# Exploring a minibinder's interface with Skp

The starting design is an 84-residue minibinder that lays two helices against the helices of Skp, an outer membrane chaperone from Thermodesulfobacteriota. Binding effects described here, like the structures, are computed predictions rather than experimental findings.

Target sequence: MVIANSKAGKAAKSAFEAEFKQKQQIIESKNAQLEALKNEFIQNGPVMNETTRKQKAEQIDRLDKDLQRSRADFRDELQRKDYELLEKILKDLDGILQSIGTSEGYTIIIEKTEGGVIFSIPSIDLTQKVIQAYDAKN

Starting binder: MLEAVPDHDPSDELAKIREEIIDILDNVYDDLKEALEELDDSDDSDSDEEREKLEKFLEALSDLMEEVREIIALFDGMMRFLDN

Predicted structure:
């Protein structure tokens, strides 16, 4: 079979997984650091001098805000990539279905499923309608 | 007359889109499989050529469906990680 299960497609998928794993590790590391600092502050805060307590409290606050920003940024990027990948998959599916429709396979699909297969791409239209509705509400 | 969904929550919209994609893929696969089964009951020579084409499309579609499910599972796992 010469249909390229394309090396480009598998490489892009692997890069995507590697990026997720990298970002996951960064967030896990920041969360572990934050928890360690919080536990130290809870246990030793009352006996720390005032300068050390202030420095630790500021360090905790900065790391917590940095972690929250990192999680929010990653969530936003993940949502965009999820939509982009699903849209690409729908385009690939549409290409497969159009290939059927440009040959005698198109005739067979129409005769066997009358309007079902060709009209089975309403999800693409729904996606565009959802985006338009969201923009219109702004 | 549906209740208005929460504004500015694109994760709910993406989940609906993912479910729609899976449903569409399943329906197309089932329709093509039924068409292939009807061709198996035919001895027409044109049916043999169409059977081979449908079999190739079913294989390609099955590969695409598996890839979609894997990607969706990856995204769902990461979203759960971010929520915890």
């Amino acid at each position: 079979m010469v249909i390229a299960n394309s090396k480009a497609g598998k490489a892009a998928k692997s890069a995507f997984e590697a990026e997720f794993k990298q970002k996951q590790q960064i967030i896990e590391s920041k969360n572990a650091q934050l928890e360690a600092l919080k536990n130290e502050f809870i246990q030793n805060g009352p006996v720390m001098n005032e300068t050390t307590r202030k420095q630790k409290a500021e360090q905790i606050d900065r790391l917590d805000k940095d972690l929250q920003r990192s999680r929010a940024d990653f969530r936003d990027e993940l949502q965009r990539k999820d939509y982009e990948l699903l849209e690409k998959i729908l385009k690939d599916l549409d290409g497969i279905l159009q290939s059927i429709g440009t040959s005698e396979g198109y005739t067979i699909i129409i005769e066997k499923t009358e309007g079902g297969v060709i009209f089975s791409i309403p999800s693409i239209d729904l996606t565009q309608k959802v985006i338009q509705a969201y923009d219109a509400k702004n | 007359m549906l209740e208005a969904v929460p504004d500015h929550d694109p994760s709910d919209e993406l989940a609906k889109i993912r479910e729609e994609i899976i449903d569409i893929l399943d329906n197309v696969y089932d329709d093509l499989k039924e068409a292939l089964e009807e061709l198996d009951d035919s001895d027409d020579s044109d049916s043999d050529e169409e059977r081979e084409k449908l079999e190739k499309f079913l294989e390609a579609l099955s590969d695409l469906m598996e890839e979609v499910r894997e990607i969706i599972a990856l995204f769902d796992g990461m979203m759960r990680f971010l929520d915890n």

The binder's first helix follows Skp from Gln79 to Leu93. Its second runs from Skp Ile100 back to Arg71 and also reaches Skp Phe16 and Phe20. Each trial modifies the baseline, the best design so far.

## Leu64Phe

Does an aromatic ring help midway along the second helix? The change is predicted to be neutral. Phenylalanine keeps leucine's contacts with Skp Leu93 and Ile96 and adds Skp Asp92, but the binder shifts and its Phe57 leaves Skp Ser99. Leucine stays.

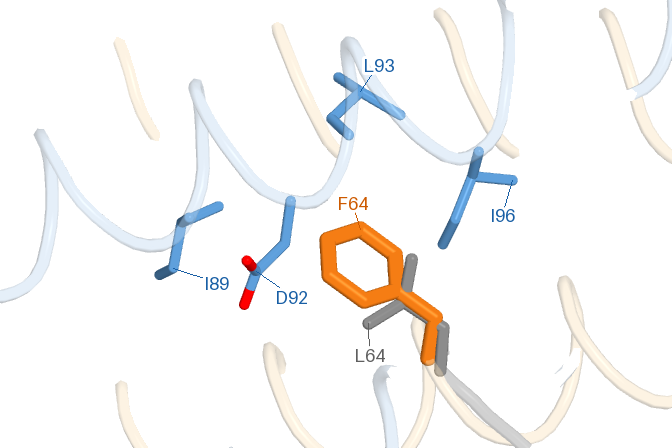
Leu64Phe beside Skp Asp92, Leu93 and Ile96, with the old side chain gray, the new one orange and target residues blue. Here and below, any dashes link polar atoms that lie close in one sampled model; only those that persist from model to model count as bonds in the text.

## Ile24Met

What about a longer side chain on the first helix? Predicted binding is about the same. Isoleucine grazes Skp Pro122, whereas methionine rests against Skp Leu93, Pro122 and Leu126. The extra contact brings no clear gain, and the baseline stands.

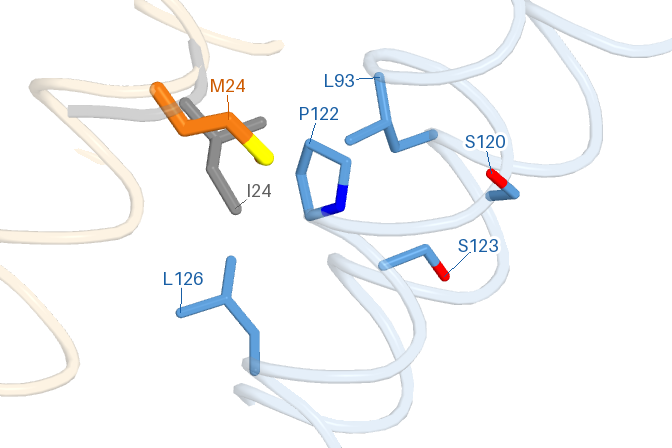
Ile24Met near Skp Leu93, Pro122 and Leu126.

## Val5Ile/Arg18Asn/Leu25Val

What if a loop change accompanies two shorter first-helix side chains? The score is essentially unchanged, so none is kept. Asn18 gives up arginine's salt bridge to Skp Asp82, Val25 loses leucine's contact with Skp Leu93, and position 5 remains unengaged. New contacts elsewhere, including binder Ile21 with Skp Ile89, may compensate.

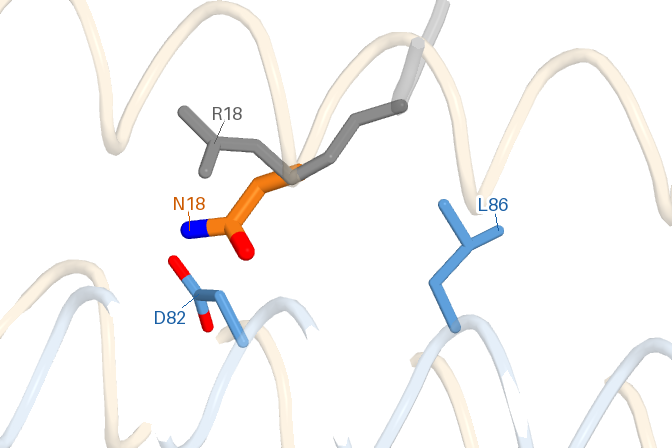
Arg18Asn beside Skp Asp82 and Leu86.

## Ala4Val/Ile71Gln/Phe81Trp

How do a loop valine and two second-helix replacements fare? This design is expected to be a much stronger binder and becomes the baseline.

Trp81 keeps phenylalanine's contacts with Skp Gln24, Ile27 and Glu28, and its larger ring also reaches Skp Phe74. Gln71 retains Skp Leu85 and adds Ile89, while Val4 only brushes Skp Ala136. Binder Arg18 also gains a hydrogen bond to the backbone of Skp Asp82. Fuller packing plausibly helps, but no single change can be credited.

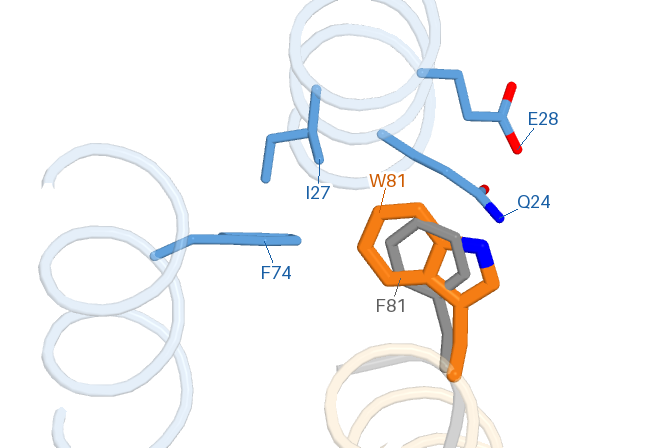
Phe81Trp among Skp Gln24, Ile27, Glu28 and Phe74.

## Val68Pro

What does proline do within the second helix? It is predicted to be strongly deleterious and is dropped. Pro68 keeps valine's contact with Skp Ile89 and adds Leu85, but binder Ile17 loses Skp Leu86 and Val130. Proline cannot donate a backbone hydrogen bond, so it may distort the helix and unsettle distant packing.

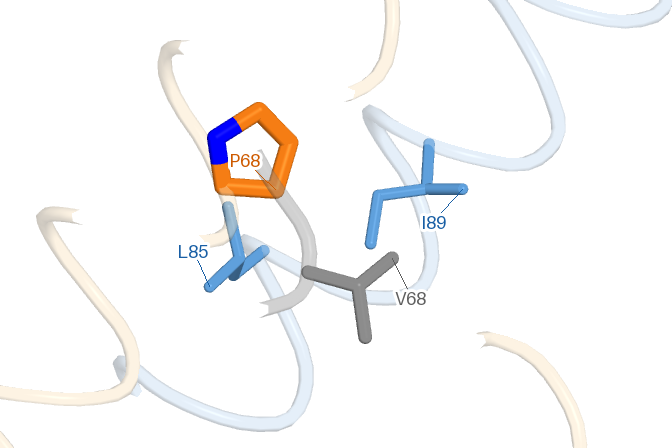
Val68Pro near Skp Leu85 and Ile89, with the old binder overlaid on the new pose.

## Arg18Lys/Met78Phe/Leu82Ser

Do changes on both helices pay off? The combination is inferior by the score and is set aside. Phe78 reaches further than methionine, adding Skp Glu17, Lys21 and Phe74. Lys18 keeps the salt bridge to Skp Asp82 but loses the backbone hydrogen bond and the contact with Skp Leu86. Binder position 82 loses its backbone hydrogen bond to Skp Arg71. Together, these losses may outweigh the added packing.

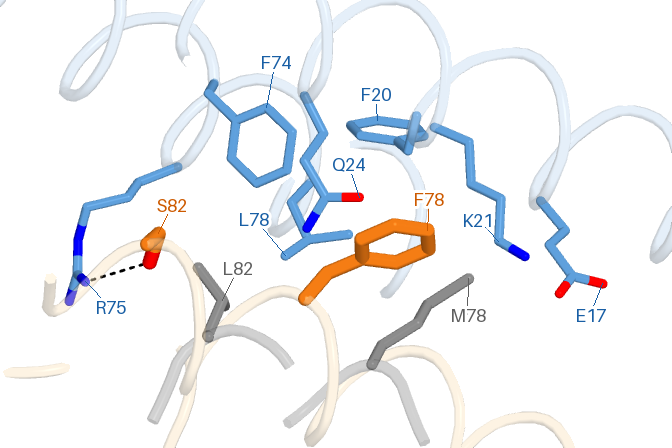
Met78Phe/Leu82Ser near Skp Phe20, Phe74, Arg75 and Leu78.

## Leu64Ile

Can leucine's isomer take its place on the second helix? The variant is expected to be a weaker binder, so leucine remains. Ile64 holds Skp Leu93 and Ile96 but loses Asp92, and binder Ile17 parts from Skp Lys129 and Val130. Since phenylalanine is tolerated in the starting design, branching next to the backbone may matter more than size.

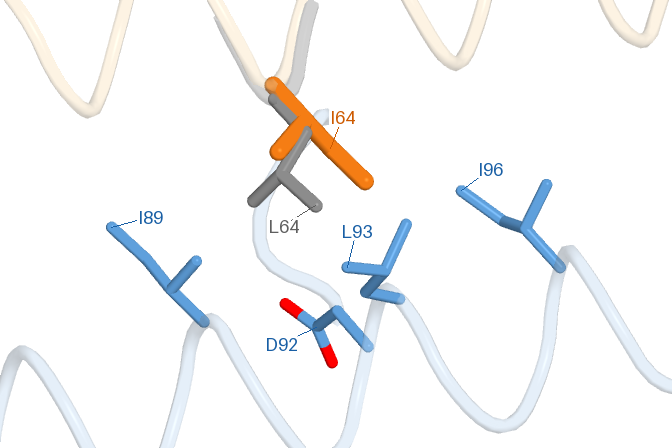
Leu64Ile near Skp Asp92, Leu93 and Ile96, with the old binder overlaid on the new pose.

## Ile24Phe/Leu32Phe/Leu74Gln

What comes of two first-helix rings and a second-helix glutamine? The set is predicted to be neutral and is not adopted. Phe24 trades Skp Pro122 and Leu126 for Leu93 and Leu97, while Phe32 keeps Skp Ile100 but loses Tyr106. Gln74 leaves Skp Phe16 and only skims Lys13 and Glu17. Gains and losses may cancel.

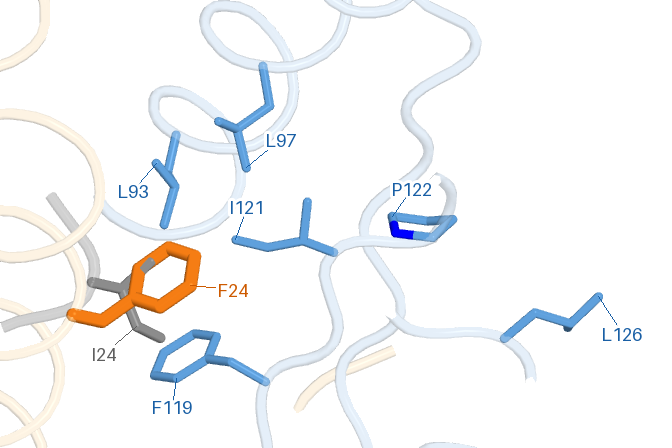
Ile24Phe among Skp Leu93, Leu97, Pro122 and Leu126.

## Leu74Met

How does methionine do at that same second-helix position? It is predicted to be beneficial and joins the baseline. Leucine rests only on Skp Phe16, whereas methionine also meets Skp Lys13 and Glu17. Its longer, flexible chain probably fits along the carbon portions of those charged residues while still covering the ring.

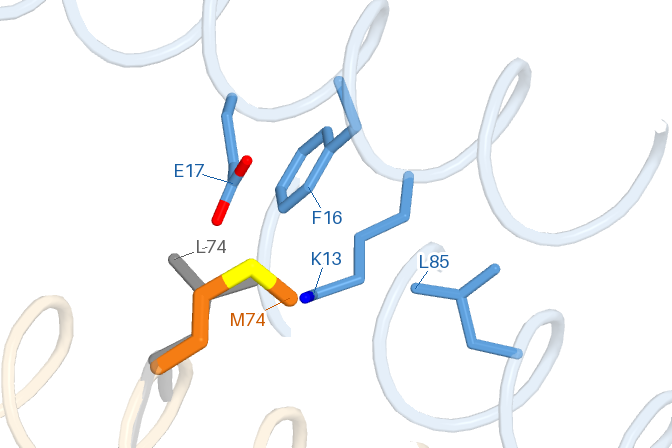
Leu74Met beside Skp Lys13, Phe16 and Glu17.

## Ile17Thr

Does a smaller, polar residue suit this part of the first helix? The result is far inferior by the score. Isoleucine spans Skp Leu86, Leu126, Lys129 and Val130, but threonine retains only Leu86, and neighboring binder residues lose contacts too. This largely nonpolar patch seems to need isoleucine's bulk, which is kept.

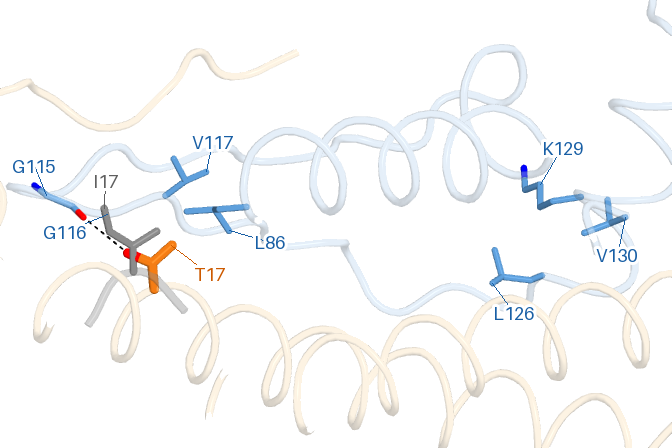
Ile17Thr near Skp Leu86, Leu126, Lys129 and Val130.

## Ile21Leu/Glu50Tyr/Glu67Gly

What if a first-helix isomer swap comes with replacing two second-helix glutamates? A much weaker binder is expected, and the baseline holds. Ile21 nestles among Skp Ile89, Leu90, Leu93 and Leu126, of which leucine keeps only Leu126. Tyr50 removes a possible repulsion from Skp Glu104, while Gly67 loses a faint contact with Skp Lys10 and may loosen the helix. Lost packing is a plausible cause, though the effects cannot be separated.

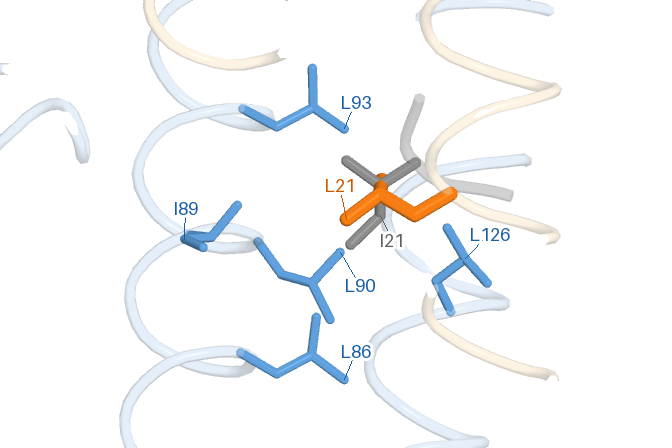
Ile21Leu among Skp Ile89, Leu90, Leu93 and Leu126.

## Ile21Glu

How does a charge fare at binder position 21? It is predicted to be highly deleterious, so isoleucine stays. Glutamate loses all of isoleucine's partners and lies against Skp Leu86 instead as the binder shifts. Burying a carboxylate among hydrocarbon side chains is costly, which probably explains the move.

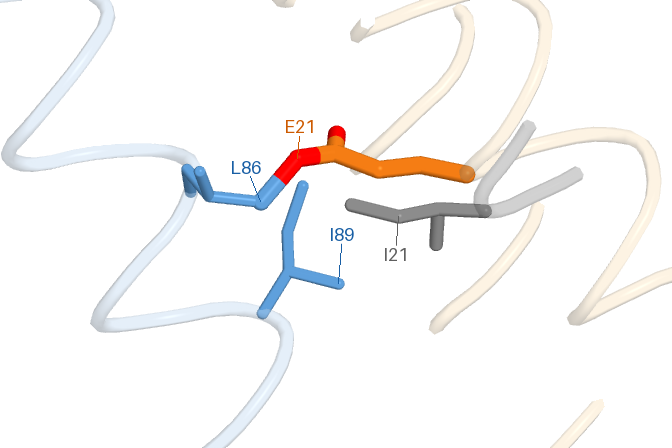
Ile21Glu near Skp Leu86 and Ile89, with the old binder overlaid on the new pose.

## Phe75Lys

Is lysine a useful substitute for this second-helix ring? By the score it is far inferior, and it is discarded. Phenylalanine contacts Skp Phe16, Lys81, Asp82 and Leu85. Lysine forms a salt bridge with Skp Asp82 and reaches Leu78, but loses Phe16 and Leu85. The charge pair apparently cannot replace the ring's packing.

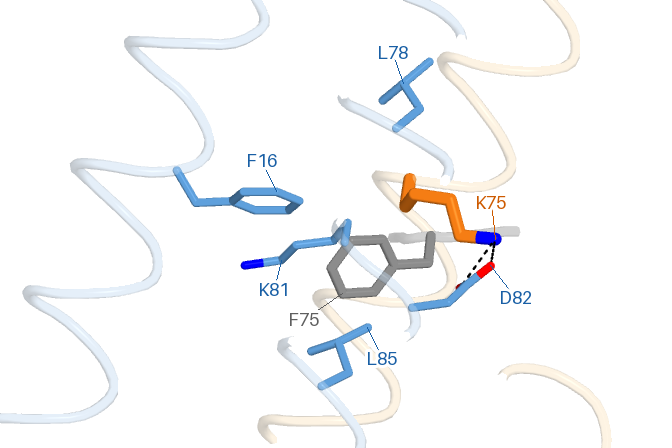
Phe75Lys among Skp Phe16, Leu78, Lys81, Asp82 and Leu85.

## Phe75Thr

What about a small, uncharged residue there? This too is expected to be a much weaker binder. Threonine contacts only Skp Leu78, and as with lysine, binder Arg18 loses its hydrogen bond to the target backbone. Both results suggest a need for a broad nonpolar surface, and Phe75 remains.

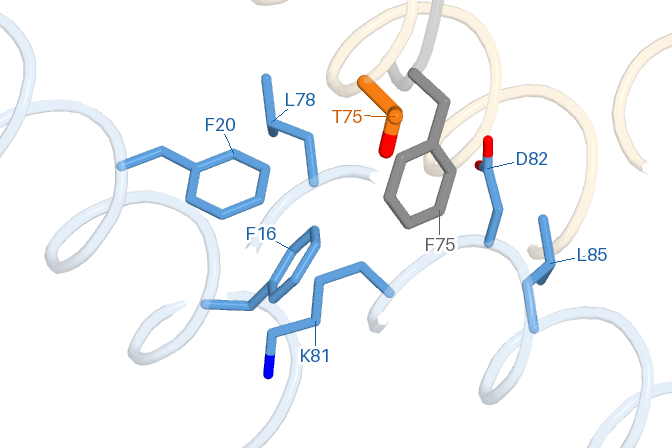
Phe75Thr near Skp Phe16, Leu78 and Leu85.

## Leu2Phe

Does a ring in the N-terminal loop matter? Predicted binding hardly changes, although the pose moves. Neither side chain makes lasting contact with Skp, and the change is not retained.

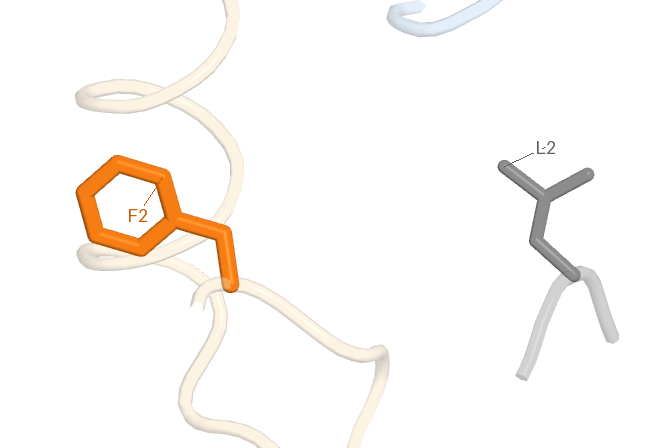
Leu2Phe with the old binder overlaid on the new pose and no Skp residue close enough to draw.

## Glu38Arg

What does reversing a first-helix charge do? It is predicted to be neutral, leaving the baseline in place. Glutamate has no stable target partner, while arginine approaches the similarly charged Skp Lys112. Surrounding water may soften any repulsion.

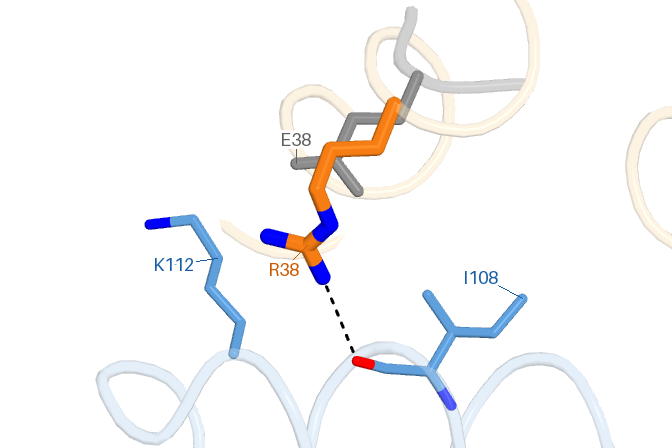
Glu38Arg near Skp Ile108 and Lys112.

## Ala4Val/Ile71Gln/Leu74Met/Phe81Trp

The best design carries these four changes. It is expected to be a much stronger binder than the start, and its interface is modelled with confidence.

Final binder: MLEVVPDHDPSDELAKIREEIIDILDNVYDDLKEALEELDDSDDSDSDEEREKLEKFLEALSDLMEEVREQIAMFDGMMRWLDN

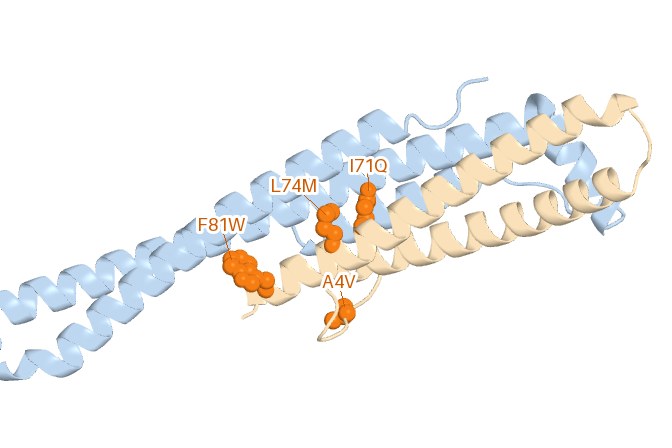
The final complex, with Skp pale blue, the binder pale orange and the changed side chains as orange spheres.

## What Skp wants from a binder

The predictions favor closely fitted hydrophobic side chains on both binder helices. On the first, Ile17 and Ile21 cover the patch around Skp Leu86, Leu90 and Leu126. On the second, they favor leucine at 64, a ring at 75 against Skp Phe16 and Leu85, and flexible methionine at 74. Trp81 and Gln71 are supported only as a set with Val4.

Salt bridges accompany this packing, including binder Arg18 to Skp Asp82, binder Glu70 to Skp Lys13 and binder Asp83 to Skp Arg75, though no trial isolates their value.

The predictions argue against polar replacements at binder positions 17, 21 and 75, proline at 68 and isoleucine at 64. Added contacts alone, as with Met24, need not improve predicted binding, so each change is best judged alongside what it disturbs elsewhere.